Side-chain replacements in a nanobody against bleomycin resistance protein

The site on this bacterial bleomycin resistance protein mixes aromatic and aliphatic side chains with charged ones, spread over strands and neighbouring loops. A binder has to cover the nonpolar surface without leaving the nearby charges buried and unpaired.

Target sequence: MLSDTAIPTLPSRDLDETIEFYSQLGFQVHFDPAPLNPYVILRRGTIELHFFQLLEIVPAESYGGCYLRVSDVDTLFSEFSEQCLPILGIPRLGTIEGKPWGMREFYVVDPSGNLIRVGQPIS

Starting nanobody: QVQLVESGGGLVQAGGSLRLSCAASGSIGFSYVMGWYRQAPGKQRELVAAILPGGDIVYADSVKGRFTLSRDNAKNTVYLQMNSLKPEDTAVYYCNVDGPDDYWGQGTQVTVSS

Computed backbone of the complex, before any changes:
């Protein structure tokens, strides 16, 4: 039985760069880009992200992003932290913390400047 | 880079109202949280109100029903309407944009006299 889901579709300045970055974070390529179809699908467990090519992106000025609501934000953060991502600049991994709006969150900024906010409700 | 400009603070009698404004300059992504914190002398900074990316608003218990947060997306501006002000609302109010680059305004003083 299929359930209704929504899947983020995000811009990428360089799809090979995007694949490399998210593969380091444990995503697997489900659909490889082609010259006449510059589009990629990446999956990590139940998380699925789509990327389309947009060569003109200036990463520091990007508006792209999404919120990933996950079942275990601490485990995911720990696994991402093992990959020695930069802590400053673009791309980077932010710190994990509890927020006053009832979510435990961390951030990923990918090479195209997309902001991936990752969170889990506190209790 | 994002810069935050606060306005609307001041001195008001208990029971009065103030409206704080915070205008953000620069690029703010849709995944950012905007809101207001406050800090009274000798106390820790605390959340007053925040608007989440989906539009949901969170208020501190001490201000629920008295304060209203709103956003004008066209102007990248959030407003805090503060009604039924009490002396314990006296604090420096800070605008905040929460994200990987955490941004704060310089603060605006609100003083509520009895």
């Amino acid at each position: 039985m299929l359930s209704d889901t929504a899947i983020p579709t995000l811009p990428s300045r360089d799809l090979d760069e995007t694949i490399e970055f998210y593969s380091q974070l444990g995503f697997q390529v489900h659909f490889d880009p082609a010259p006449l179809n510059p589009y990629v699908i990446l999956r990590r467990g139940t998380i699925e992200l789509h990327f389309f090519q947009l060569l003109e992106i200036v990463p520091a000025e990007s508006y792209g992003g999404c919120y990933l609501r996950v079942s275990d934000v601490d485990t995911l953060f720990s696994e991402f932290s093992e990959q020695c991502l930069p802590i400053l600049g673009i791309p980077r991994l932010g710190t994990i913390e509890g927020k006053p709006w009832g979510m435990r969150e961390f951030y990923v900024v990918d090479p195209s400047g997309n902001l991936i906010r990752v969170g889990q409700p506190i209790s | 880079q994002v810069q935050l400009v606060e306005s609307g603070g001041g001195l008001v009698q208990a029971g009065g109202s103030l409206r704080l404004s915070c205008a953000a300059s620069g690029s703010i992504g849709f995944s950012y949280v905007m809101g207001w914190y406050r800090q009274a002398p000798g106390k820790q900074r605390e959340l007053v109100a925040a608007i989440l990316p989906g539009g949901d608003i969170v208020y501190a218990d001490s201000v629920k029903g008295r304060f209203t947060l709103s956003r004008d997306n066209a102007k990248n501006t959030v407003y805090l309407q503060m009604n039924s002000l009490k002396p314990e609302d006296t604090a420096v109010y800070y605008c905040n944009v929460d994200g990987p680059d955490d941004y704060w305004g310089q603060g605006t003083q609100v003083t509520v006299s009895s």

Residues are numbered sequentially along each chain, not by an antibody scheme. Nothing was measured in the lab: the structures were predicted, and each effect was judged from how a model rated the interface.

In the starting model, the nanobody's CDR1 lay against target Tyr63, Leu115 and Arg117. Side chains from all three CDRs gathered around target Trp101, while framework Tyr37 and Leu47 met target Pro100. CDR3 formed the salt bridges, and its own Pro100 rested on target Arg92, Tyr107, Val109 and Leu115.

1. With aspartate in place of Phe30 in CDR1, the modelled interaction got stronger. Both side chains only grazed target Tyr63, so the contacts do not explain the gain. A polar group may simply suit this peripheral position better than a largely unused aromatic ring. This mutant became the running best.

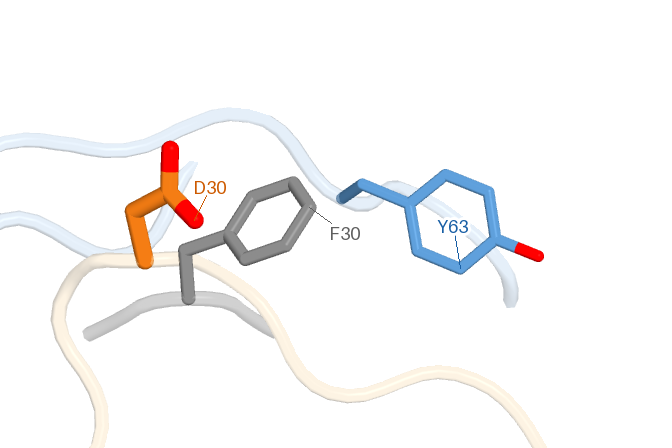
Aspartate in place of binder Phe30 near target Tyr63, with the old side chain in gray, the new one in orange and target residues in blue. Throughout, dashed lines are the polar contacts of just the one model drawn; the text goes by what most predictions agree on, which may be fewer bonds.

2. Isoleucine in place of Leu52 in CDR2 left the ranking about level. Each isomer rested against target Trp101, which suggests that the indole ring accepts either branching pattern in a hydrocarbon of this size. Leu52 was kept.

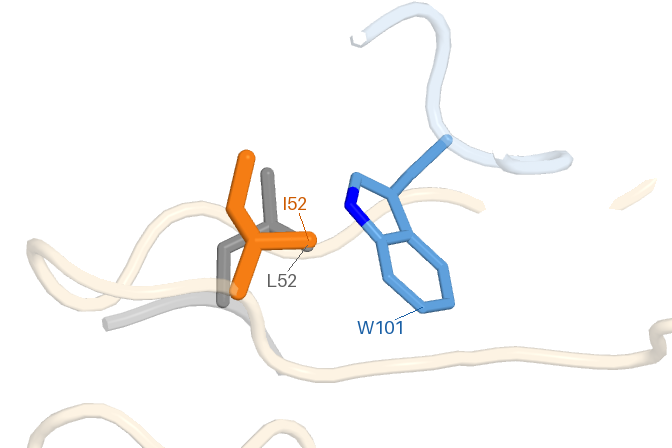
Isoleucine in place of binder Leu52, with target Trp101.

3. The mutant with tyrosine in place of Val33 in CDR1 ranked far lower. Valine had sat against target Trp101, whereas with tyrosine the model could not place the nanobody reliably. A phenol ring is probably too large for the space that the compact valine filled. Val33 stayed.

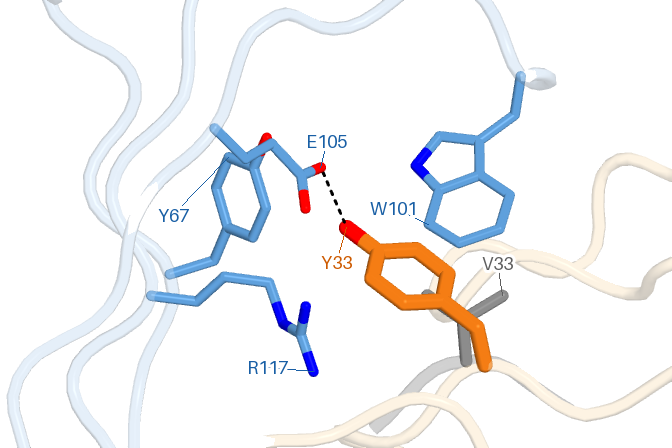
Tyrosine in place of binder Val33, with target Tyr67, Trp101, Glu105 and Arg117.

4. Glycine in place of Asp98 in CDR3 made the modelled interaction much weaker. The aspartate had formed salt bridges with target Lys99 and Arg117, hydrogen-bonded to Tyr107 and touched Trp101, with a backbone hydrogen bond to Arg117 as well. That network apparently outweighed the like charge of target Glu105 nearby. Glycine has no side chain to sustain it, and no dependable binding mode emerged, so Asp98 was retained.

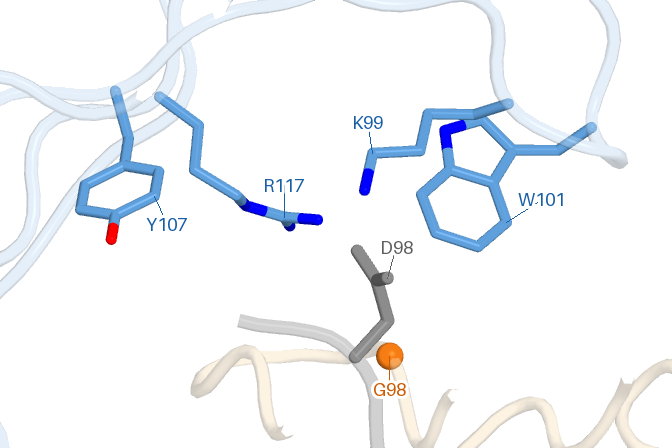
Glycine in place of binder Asp98, with target Lys99, Trp101, Tyr107 and Arg117.

5. With threonine in place of Asp101 in CDR3, the nanobody was predicted to bind far more weakly. The aspartate had been paired with target Arg92, and without it the arrangement of the complex became uncertain. A neutral hydroxyl is likely a poor substitute for a carboxylate facing arginine. The replacement was dropped.

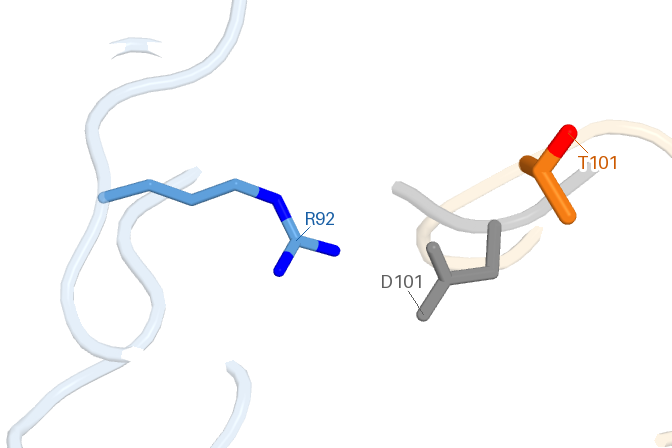
Threonine in place of binder Asp101, with target Arg92.

6. Aspartate in place of Gly99 in CDR3 lowered the ranking sharply. Glycine had made only glancing contact with target Tyr107 and Arg117, and the mutant had no trustworthy placement. An acid near an arginine can look attractive, but there may be no room for a side chain here, or the loop may need backbone angles that favor glycine. Gly99 remained.

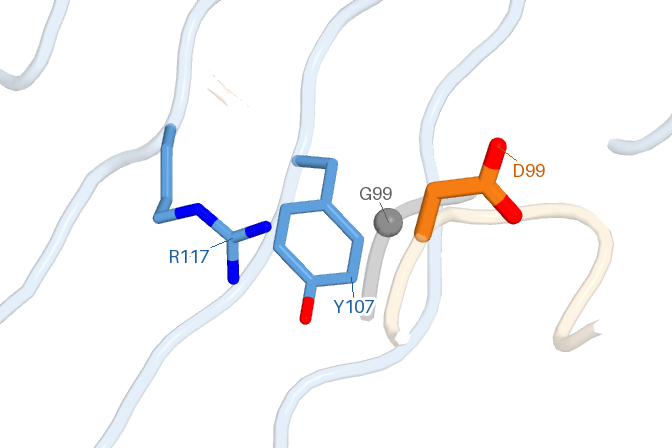
Aspartate in place of binder Gly99, with target Tyr107 and Arg117.

7. The modelled interaction got weaker with glutamate in place of Asp101 in CDR3. The charge was preserved, yet the salt bridge to target Arg92 disappeared and glutamate found no lasting partner. Binder Asp98 lost its hydrogen bond to target Tyr107 and moved away from Glu105, while binder Pro100 traded its packing against Tyr107 for a backbone hydrogen bond. New contacts from binder Asp30 to the backbone of target Tyr63, and from binder Leu47 to target Trp101, did not make up the difference. The extra methylene seems to have misplaced the carboxylate and unsettled the loop, and Asp101 was kept.

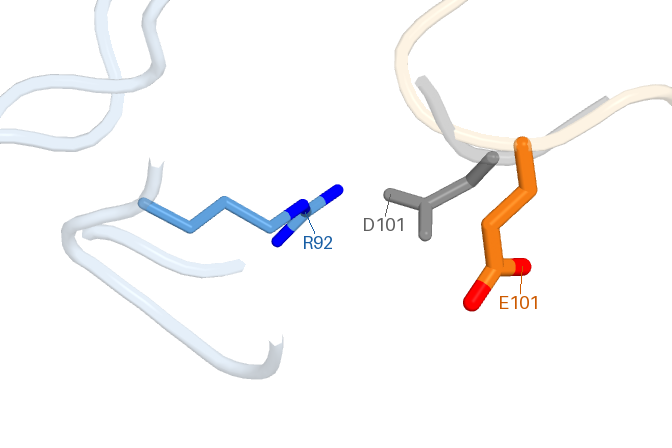
Glutamate in place of binder Asp101, with target Arg92.

8. Glycine in place of Val58 in CDR2 gave a mutant that ranked lower. Valine had been part of the nonpolar group around target Trp101, and glycine made no consistent contact with the target. The cost may reflect lost cover for the indole, a looser nanobody backbone, or both. The running best kept its valine.

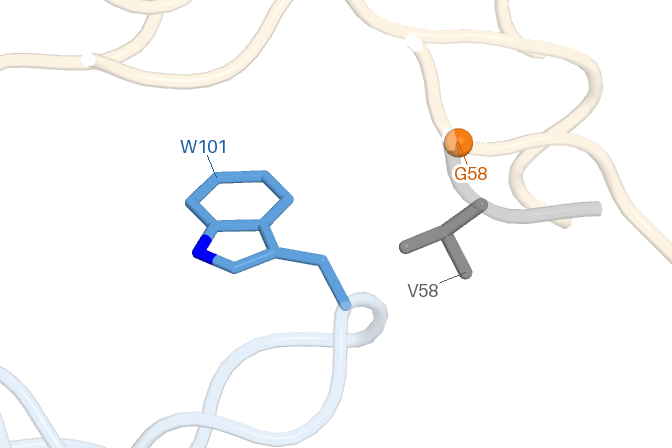
Glycine in place of binder Val58, with target Trp101.

9. With lysine in place of Ser27 in CDR1, the nanobody was predicted to bind much more tightly. In the running best, serine had both touched and hydrogen-bonded to target Tyr63, and lysine kept only the packing. The contacts alone do not account for so large a gain, although a long chain ending in a positive charge can lie favorably along an aromatic face. This mutant, carrying Asp30 and Lys27, became the running best.

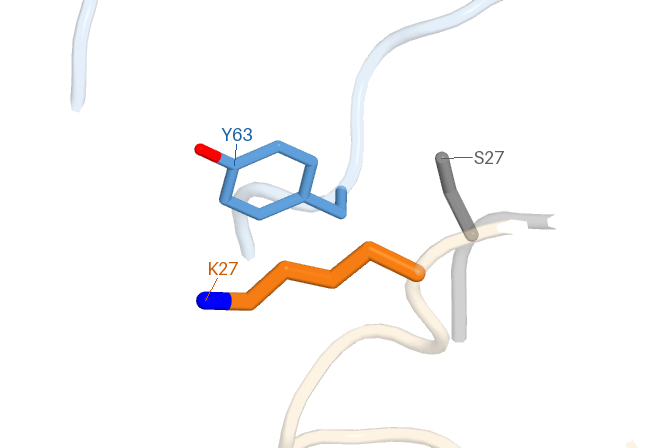
Lysine in place of binder Ser27, with target Tyr63.

10. Lysine in place of Asp101 in CDR3 weakened the modelled interaction greatly. The salt bridge to target Arg92 was gone, and lysine, presumably repelled by the arginine, held no stable contact. Binder Ser31 came off target Leu115, and binder Asp98 again parted from target Tyr107 and Glu105. A new salt bridge from binder Asp56 to target Arg69 and a backbone hydrogen bond from binder Pro100 to target Arg92 did not compensate. Asp101 stayed, having outranked neutral, longer and oppositely charged alternatives.

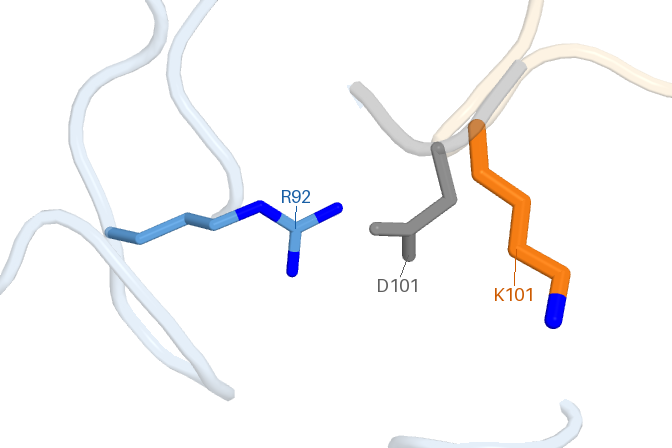
Lysine in place of binder Asp101, with target Arg92.

11. The mutant with alanine in place of Pro53 in CDR2 ranked higher. Both residues lay against target Tyr67, so no new partner explains the result. The smaller, less constrained alanine may have let the loop settle more comfortably against the ring. Ala53 joined Asp30 and Lys27 in the running best.

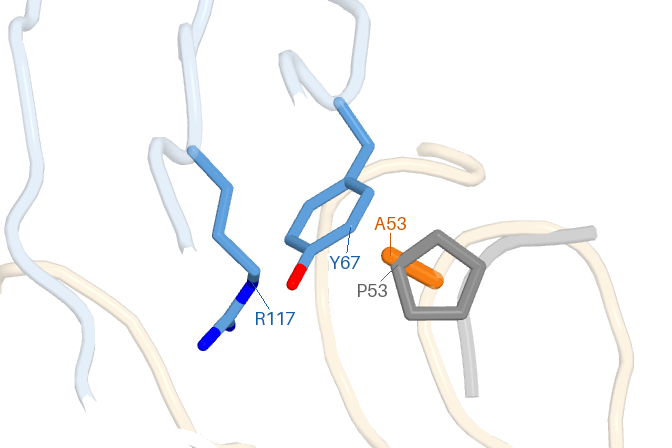
Alanine in place of binder Pro53, with target Tyr67 and Arg117.

12. Leucine in place of Ala53 in CDR2 was predicted to make binding far weaker. Leucine still met target Tyr67 and also reached Arg117, and binder Val58 regained a contact with target Trp101 that had lapsed in the running best. However, binder Ser31 lost its packing against target Gly65 and Cys66 and its hydrogen bond to the backbone of Leu115. The added bulk probably wedged CDR1 away from those strands. Ala53 was retained.

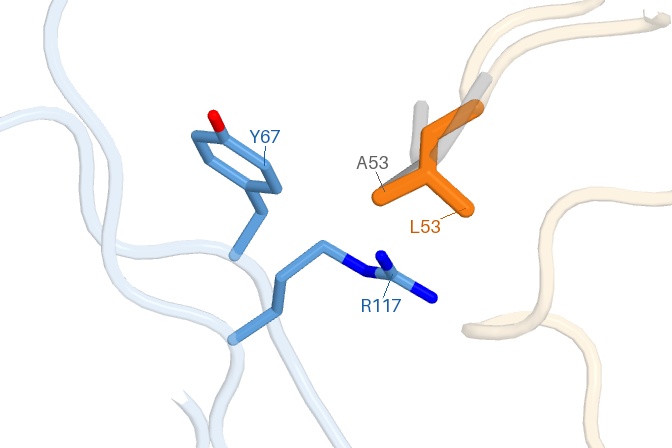
Leucine in place of binder Ala53, with target Tyr67 and Arg117.

13. With glutamine in place of Val33 in CDR1, the ranking fell a long way. Valine by then touched both target Trp101 and Arg117, whereas the mutant could not be positioned with any certainty. Glutamine and tyrosine are both longer and more polar than valine, so this spot appears to want a small hydrophobic group. The running best was unchanged.

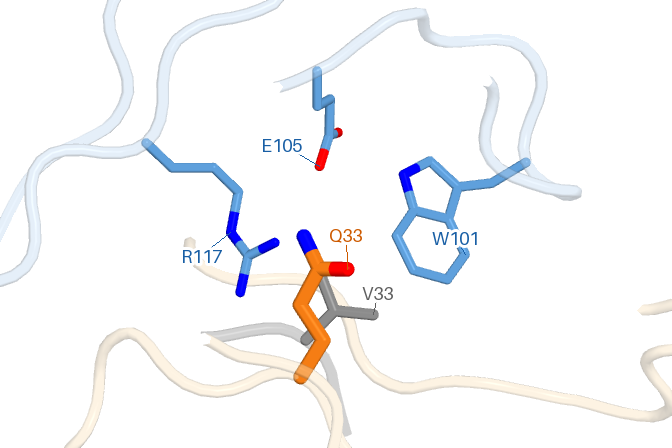
Glutamine in place of binder Val33, with target Trp101, Glu105 and Arg117.

14. Serine in place of Asp98 in CDR3 left the modelled interaction far weaker. As with glycine, the model settled on no credible complex. Serine can form hydrogen bonds but cannot balance target Lys99 and Arg117, which points to the carboxylate as the likely requirement. Asp98 again remained.

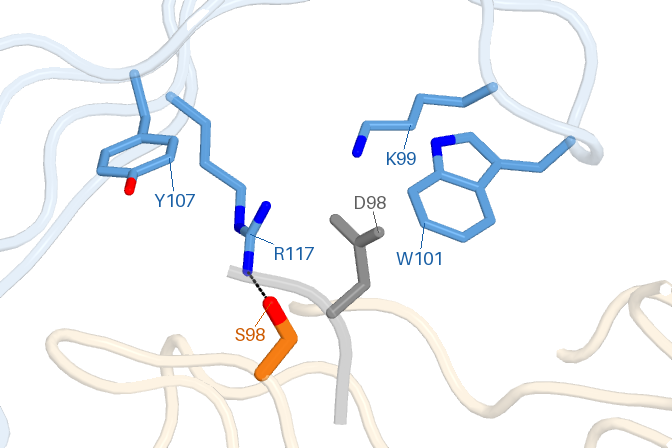
Serine in place of binder Asp98, with target Lys99, Trp101, Tyr107 and Arg117.

15. Arginine in place of Lys27 in CDR1 made little difference to the predicted binding. It leaned on target Tyr63 as lysine had, consistent with a preference for a long, basic side chain rather than one particular end group. Lys27 was kept.

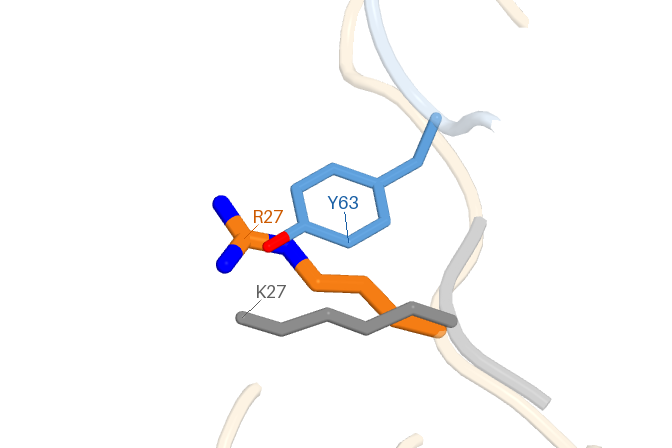
Arginine in place of binder Lys27, with target Tyr63.

16. The mutant with methionine in place of Gly99 in CDR3 ranked much lower. Glycine's faint contact with target Tyr107 and Arg117 gave way to a complex too uncertain to interpret. Since a flexible nonpolar chain and an acid both fared poorly, space or backbone geometry is a likelier cause than charge. Gly99 stayed.

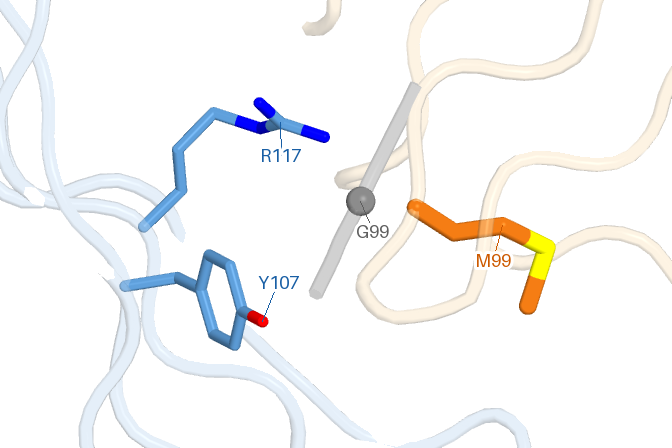
Methionine in place of binder Gly99, with target Tyr107 and Arg117.

The overall best was mutant 11, with aspartate in place of Phe30, lysine in place of Ser27 and alanine in place of Pro53. It ranked far higher than the starting nanobody, and its interface was predicted with confidence.

Final nanobody: QVQLVESGGGLVQAGGSLRLSCAASGKIGDSYVMGWYRQAPGKQRELVAAILAGGDIVYADSVKGRFTLSRDNAKNTVYLQMNSLKPEDTAVYYCNVDGPDDYWGQGTQVTVSS

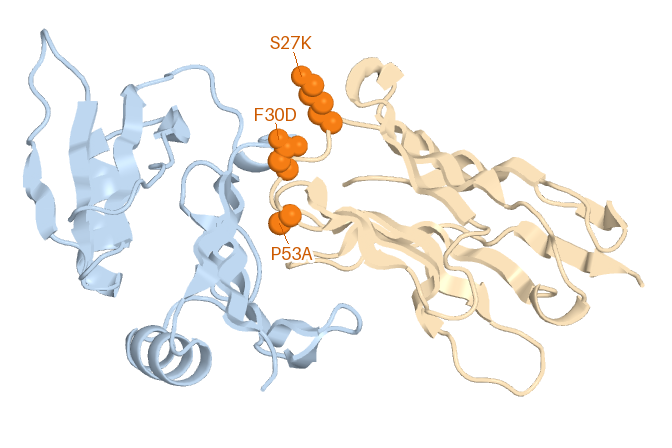
The whole final complex, with the target in pale blue, the binder in pale orange and the side chains that differ from the start as orange spheres.

Against this target, the predictions favor a CDR3 with aspartate at 98, facing target Lys99, Arg117 and Tyr107, and aspartate at 101, paired with target Arg92. Between them they favor glycine at 99, while the binder's Pro100, never varied, covered target Tyr107, Val109 and Leu115. Around target Trp101 they favor aliphatic side chains: valine at 33, leucine or isoleucine at 52, and valine over glycine at 58, although that last contact was absent from the final model.

Near target Tyr63, lysine or arginine is preferred at binder position 27, and aspartate over phenylalanine at 30. Against target Tyr67, a small alanine at 53 is preferred, apparently leaving binder Ser31 seated on target Gly65, Cys66 and Leu115. The predictions argue against removing either of those CDR3 carboxylates, lengthening or reversing the charge of the side chain at 101, and adding bulk at 33, 53 or 99.